Researcher: The target is Holliday junction resolvase from Eubacteriales: MARTNYQRGYEIERKIVHQLTDQGYLVLRSAGSHSKIDVLGISKQRIVAVQSKRTKKFTPSVYKKEIQQIQEILQEYELGEKIDFEFWVWVDREGFRKWKVTDEVVKEVA

The starting nanobody is: QVQLQESGGGLVQAGGSLRLSCAASGYTSKAYIMAWYRQAPGKEREFVAAISREGNTLYADSVKGRFTISRDNAKNTVYLQMNSLKPEDTAVYYCAALYLRRRFLKFYWGQGTQVTVSS

Here is the predicted structure of the unmutated complex.
Amino acid sequence: MARTNYQRGYEIERKIVHQLTDQGYLVLRSAGSHSKIDVLGISKQRIVAVQSKRTKKFTPSVYKKEIQQIQEILQEYELGEKIDFEFWVWVDREGFRKWKVTDEVVKEVA
Amino acid sequence: QVQLQESGGGLVQAGGSLRLSCAASGYTSKAYIMAWYRQAPGKEREFVAAISREGNTLYADSVKGRFTISRDNAKNTVYLQMNSLKPEDTAVYYCAALYLRRRFLKFYWGQGTQVTVSS
């Protein structure tokens, strides 16, 4: 029986929390919420806000809506400090692919 | 809307101590972080310390072992105990509160309090 979209999203959020915690972030999450930001991490160097998706097969063009939503957040709020907005896609059996998102630029990161 | 008010800054000699306080007012929900940042003249604002609602803490390397962040949830107040102060700690110290609204990130800043450490 296939998992629901909610169950799949919850599992991915837990993976993000684990990865950021291992990297030394103090991690906040909005588990199960309809928030545009799934996980927030604070480190000594930066604050990172992560929205995530899960897929069996990565097709870059299908995430245009999600990227635009992040860009709307960037444009609508006065963010006075360095907050990095990232989009993470869990690709089944392959792991995360991650992008840094700014107003007009989307760049894949490690 | 959250409002933040810092206190406790001032002039102190090197090796001395100060305790900063930041009282948060307004209706706030779960899952936010309280933090301290500082800004020296001509420099970018830098992270000092943060504390989660659960009490987990994070410190900048330059202050670890000398500064202690704590919070009093009943008073909705965060503190920064600063010991063994150095002239390099001279800065305006800002209290910050970060929380995740349903769809939006919201970051609140205090007005800042001056800390001056003389040699």

All structures and effects on binding here are computed estimates, untested by experiment.

In the first step, is the nanobody a worse binder after p.Ala31Met and p.Leu58Trp?

Modeller: Yes, it is predicted to bind far worse. Its Ala31, in CDR1, has no steady contact, while Leu58, in CDR2, rests against target Ile42, Ser43 and Lys44. The variant cannot be placed reliably on the target. Tryptophan may crowd that patch, but either edit could be responsible. The starting design remains the template.

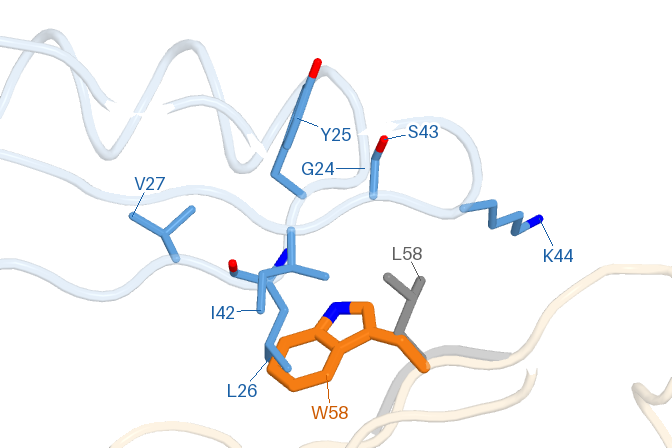
Binder p.Leu58Trp overlaid on the earlier pose, with the old side chain gray, the new one orange, and target residues including Ile42, Ser43 and Lys44 blue. Each close-up shows one of several predicted models, with close polar atoms joined by dashes; only those that persist from model to model count as bonds in the text.

Researcher: Judge p.Ser52Leu with p.Leu105Ala: does binding drop?

Modeller: Yes, predicted binding drops steeply. In the template, CDR2's Ser52 meets target Leu26, and CDR3's Leu105 meets target Leu40 and Ile83. No dependable pose emerges for the variant. Alanine may leave that hydrophobic surface uncovered, though the two edits cannot be separated.

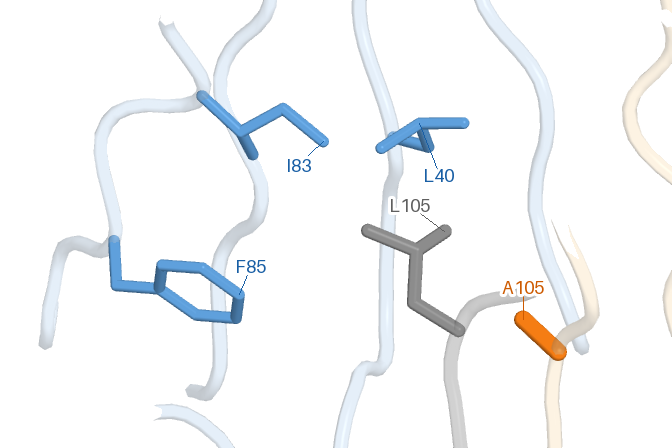
Binder p.Leu105Ala overlaid on the earlier pose, near target Leu40, Ile83 and Phe85.

Researcher: What do p.Leu58Tyr and p.Leu100Ile do to affinity?

Modeller: They greatly lower predicted affinity. The template's Leu58 lies along target Ile42 to Lys44, and its Leu100, in CDR3, touches target Ser30. The variant's placement is uncertain, so contacts cannot show whether the larger ring or the altered branching is at fault.

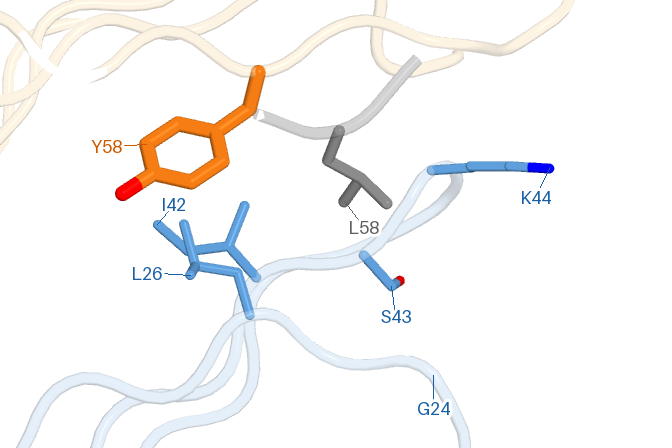
Binder p.Leu58Tyr near target Leu26, Ile42, Ser43 and Lys44.

Researcher: Is it true, as my colleague thinks, that p.Leu98Phe weakens binding?

Modeller: No, modelled binding is stronger, and this becomes the template. This CDR3 residue trades target Leu40 for Ile42 and Ile47, suggesting that the ring better reaches these hydrophobic strand residues. Binder Leu100 also gains target Val39, and binder Leu105 gains packing and a backbone hydrogen bond with target Tyr77.

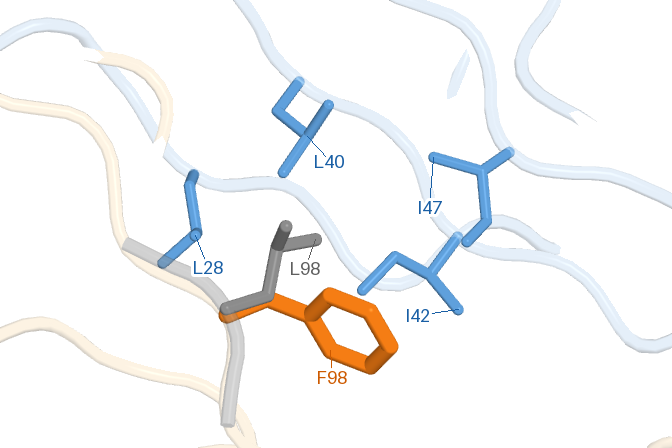
Binder p.Leu98Phe near target Leu28, Leu40, Ile42 and Ile47.

Researcher: Is p.Ala31Ile likely to make the binder stickier?

Modeller: No, it is predicted to be less sticky, so alanine stays. Alanine grazes target Leu28, whereas isoleucine finds no steady partner. Binder Tyr32 picks up target Leu28, and binder Leu105 loses target Phe85. The hydrophobic bulk may shift the loops without adding packing of its own.

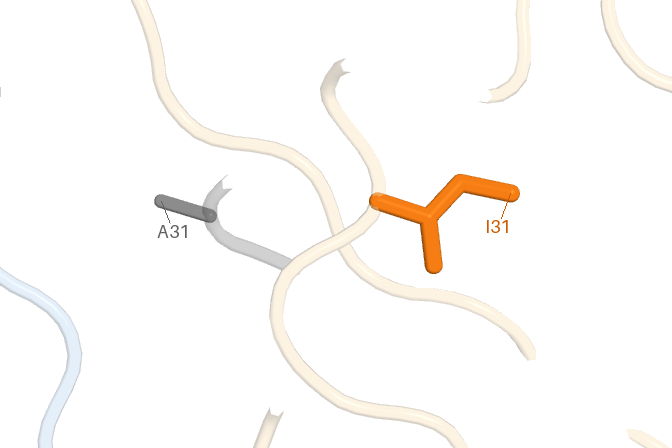
Binder p.Ala31Ile, with the old binder overlaid on the new pose and no target residue close enough to draw.

Researcher: Is it a worse binder than the template after p.Arg103Tyr and p.Leu105Pro?

Modeller: No, it is predicted to bind better, and both CDR3 edits carry forward. Position 103 switches from target Lys36 to His34. Pro105 keeps target Leu40 and Tyr77, including the hydrogen bond, and exchanges target Phe85 for Ile37. Binder Phe104 gains target Ile73. Proline may steady a useful loop shape, but this step isolates neither edit.

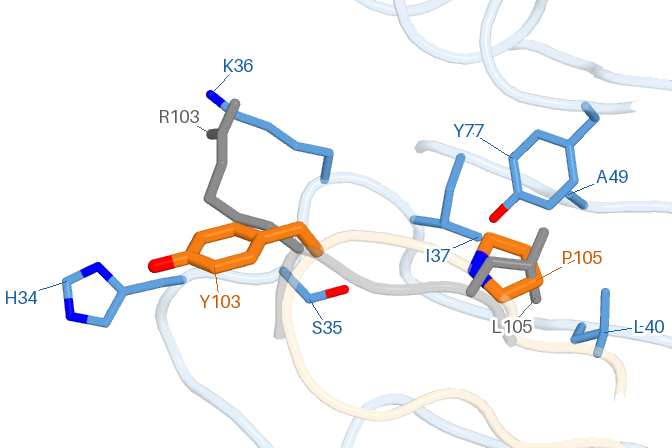
Binder p.Arg103Tyr and p.Leu105Pro near target His34, Lys36, Ile37, Leu40 and Tyr77.

Researcher: Judge p.Ser52Met with p.Leu100Tyr: does binding drop?

Modeller: Yes, computed binding drops sharply, and the template stands. Serine only brushes target Leu26, while Met52 packs against it and target Leu28. However, Leu100 contacts target Leu28, Arg29, Ser30, Ile37 and Val39, and tyrosine retains only Leu28 and Ser30. A backbone hydrogen bond to target Ser35 also passes from binder Arg102 to Tyr103. The ring may fit leucine's niche poorly, though methionine could contribute.

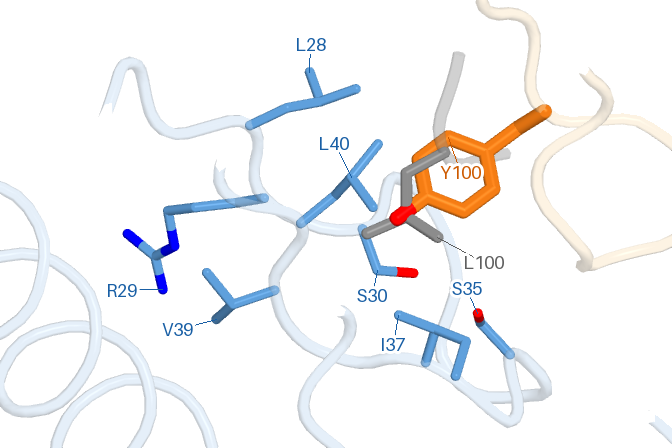
Binder p.Leu100Tyr near target Leu28, Arg29, Ser30, Ile37 and Val39.

Researcher: What does p.Phe104Leu do to affinity?

Modeller: Nothing meaningful in the prediction, so the template stays. In CDR3, leucine keeps phenylalanine's contact with target Ile73 but loses Tyr77, while binder Tyr103 gains target Lys36. The ring at 104 appears dispensable.

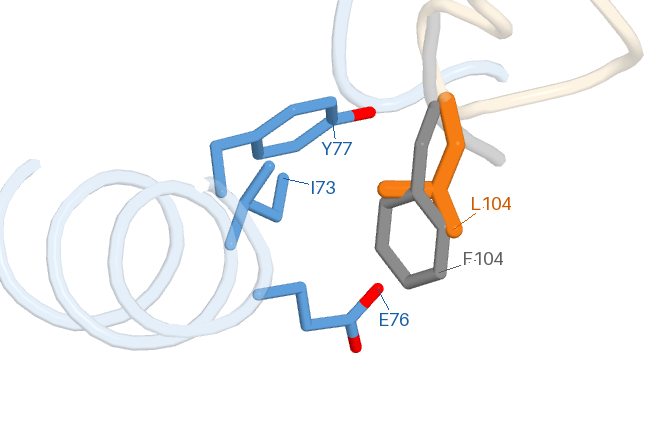
Binder p.Phe104Leu near target Ile73, Glu76 and Tyr77.

Researcher: My colleague thinks p.Tyr32Arg with p.Phe98Val binds more poorly than the template. Do you agree?

Modeller: Yes, predicted binding is weaker, and neither is kept. In CDR1, Arg32 leans on target Leu28, which tyrosine only skims. Val98 holds target Ile42 but loses Ile47. Among other shifts, binder Pro105 trades target Ile37 for Ile83. Valine's shorter reach is a plausible cause, consistent with the earlier gain from phenylalanine, but arginine may share the blame.

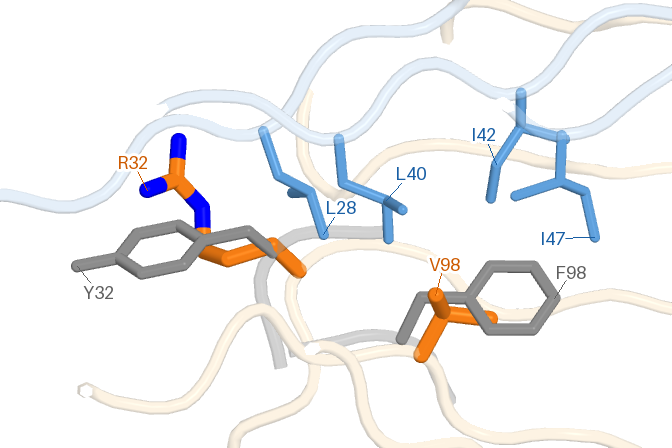
Binder p.Tyr32Arg and p.Phe98Val near target Leu28, Leu40, Ile42 and Ile47.

Researcher: Are p.Ser52Asp and p.Phe104Gly likely to make the binder stickier?

Modeller: Yes, it is predicted to be stickier, and both enter the template. Asp52, like serine, hardly meets target Leu26. Gly104 gives up packing against target Ile73 and Tyr77, merely grazing Ile37 and Tyr77. Binder Arg102 replaces its hydrogen bond to target Ser35 with a backbone-to-backbone one to target Lys36. Glycine's flexibility may permit that pairing, although aspartate's share is unknown.

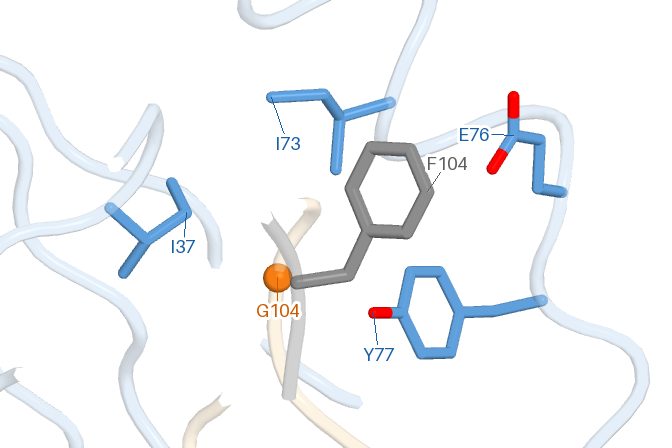
Binder p.Phe104Gly near target Ile37, Ile73, Glu76 and Tyr77.

Researcher: Is it a worse binder after p.Pro105Ile?

Modeller: Yes, it is predicted to bind worse, so proline stays. Isoleucine preserves the contacts with target Leu40 and Tyr77, hydrogen bond included, and adds target Ile37 and Phe85. Contacts therefore don't explain the loss. Proline's constraint on the backbone may matter more than extra packing.

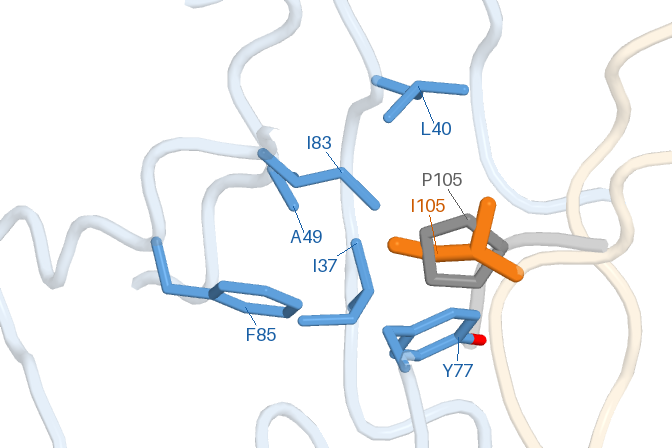
Binder p.Pro105Ile near target Ile37, Leu40, Tyr77 and Phe85.

Researcher: Judge p.Ala31Thr: does binding drop?

Modeller: No, modelled binding holds steady, and the template is unchanged. Threonine, like alanine, only brushes target Leu28, so this peripheral position seems to tolerate a small polar group.

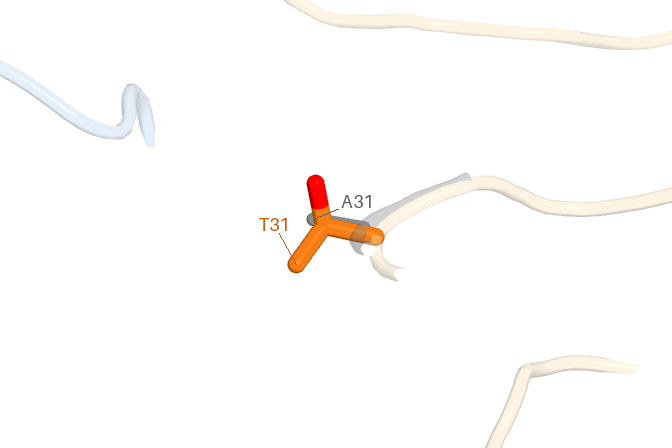
Binder p.Ala31Thr, with no target residue close enough to draw.

Researcher: What does p.Tyr99Gly do to affinity?

Modeller: Predicted affinity stays about level, and the edit is left out. Both residues only skim target Leu28 and Leu40. This CDR3 ring apparently adds little, despite lying between two well-packed neighbours.

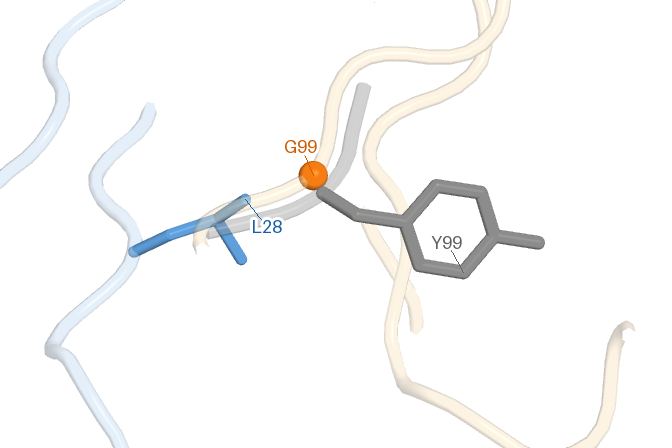
Binder p.Tyr99Gly near target Leu28.

Researcher: Is my colleague right that p.Ala31Thr with p.Arg53Thr weakens binding?

Modeller: No, computed binding is comparable, and neither is adopted. Position 31 still grazes target Leu28, while position 53, in CDR2, has no steady contact before or after. Binder Ile33 gains target Ile42 without evident benefit.

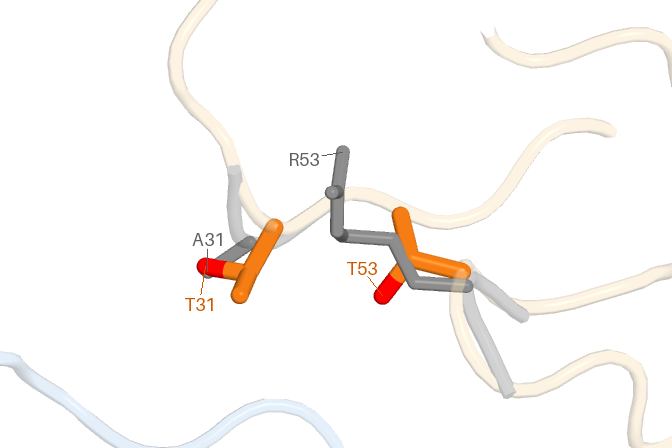
Binder p.Ala31Thr and p.Arg53Thr, with no target residue close enough to draw.

Researcher: Are p.Lys106Leu and p.Phe107Ile likely to make the binder stickier?

Modeller: No, binding is expected to be about unchanged, so the template holds. In CDR3, either residue at 106 only brushes target Tyr77. Phe107 lies against target Ile47, Leu79 and Ile83, and isoleucine keeps just Ile83. New contacts from binder Arg102 to target His34 and binder Pro105 to target Ile83 may compensate.

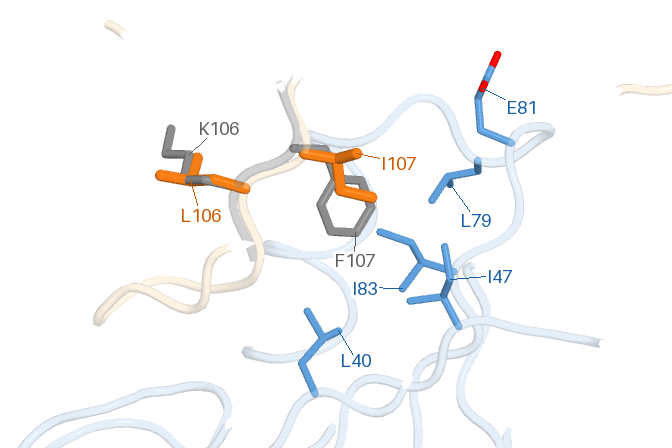
Binder p.Lys106Leu and p.Phe107Ile near target Ile47, Leu79 and Ile83.

Researcher: Is it a worse binder after p.Asn56Trp and p.Phe107Tyr?

Modeller: Yes, it is predicted to bind worse. In CDR2, Trp56 makes only glancing contact with target Leu26, as asparagine does. Tyr107 keeps target Ile83 but exchanges Ile47 and Leu79 for Tyr77 and Glu81. Its hydroxyl may draw the ring away from the hydrophobic patch, though tryptophan could also be responsible.

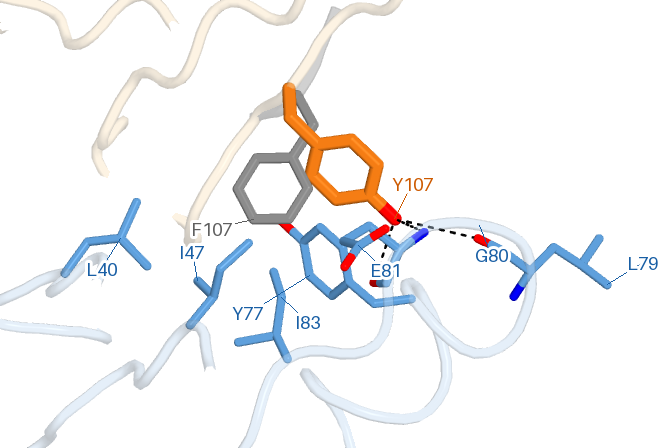
Binder p.Phe107Tyr near target Ile47, Tyr77, Leu79, Glu81 and Ile83.

Researcher: Which design is best overall?

Modeller: The one carrying p.Ser52Asp, p.Leu98Phe, p.Arg103Tyr, p.Phe104Gly and p.Leu105Pro. Its interface is modelled with confidence, and it is predicted to bind far better than the start: QVQLQESGGGLVQAGGSLRLSCAASGYTSKAYIMAWYRQAPGKEREFVAAIDREGNTLYADSVKGRFTISRDNAKNTVYLQMNSLKPEDTAVYYCAAFYLRRYGPKFYWGQGTQVTVSS

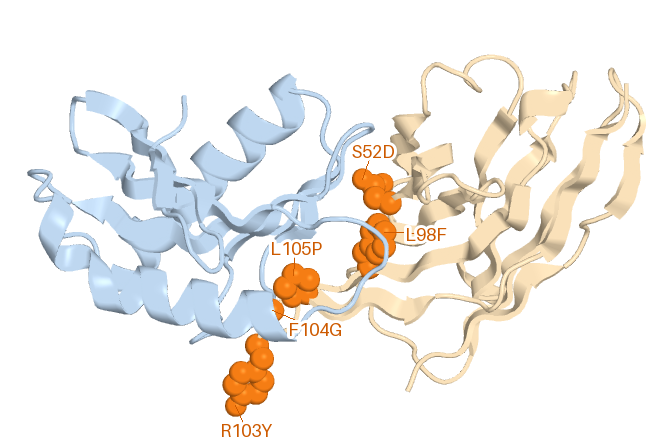
The final complex, with the target pale blue, the binder pale orange, and side chains that differ from the start as orange spheres.

Researcher: What does this target want from a binder?

Modeller: The predictions favor a CDR3 that covers its hydrophobic strands and nearby loops: phenylalanine at 98 on target Ile42 and Ile47, leucine at 100 among target Leu28, Ile37 and Val39, and a nonpolar residue at 107 by target Ile83. Loop shape seems important too. Proline is favored at 105, against target Leu40 and Tyr77, and glycine at 104 accompanies backbone pairing between binder Arg102 and target Lys36. The binder's Gly104, Asp52 and Tyr103 are supported only by paired edits.

Outside CDR3, binder Ile33 and Leu58 cover target Leu26. In the framework, Phe47 packs against target Lys44, Asp61 forms a salt bridge with that lysine, and Tyr37 and Trp109 meet target Glu81.

The predictions disfavor isoleucine at binder positions 31 and 105. Less certainly, since these edits come in pairs, they disfavor aromatics at 58 or 100, large hydrophobics at 52, valine at 98, alanine at 105 and tyrosine at 107.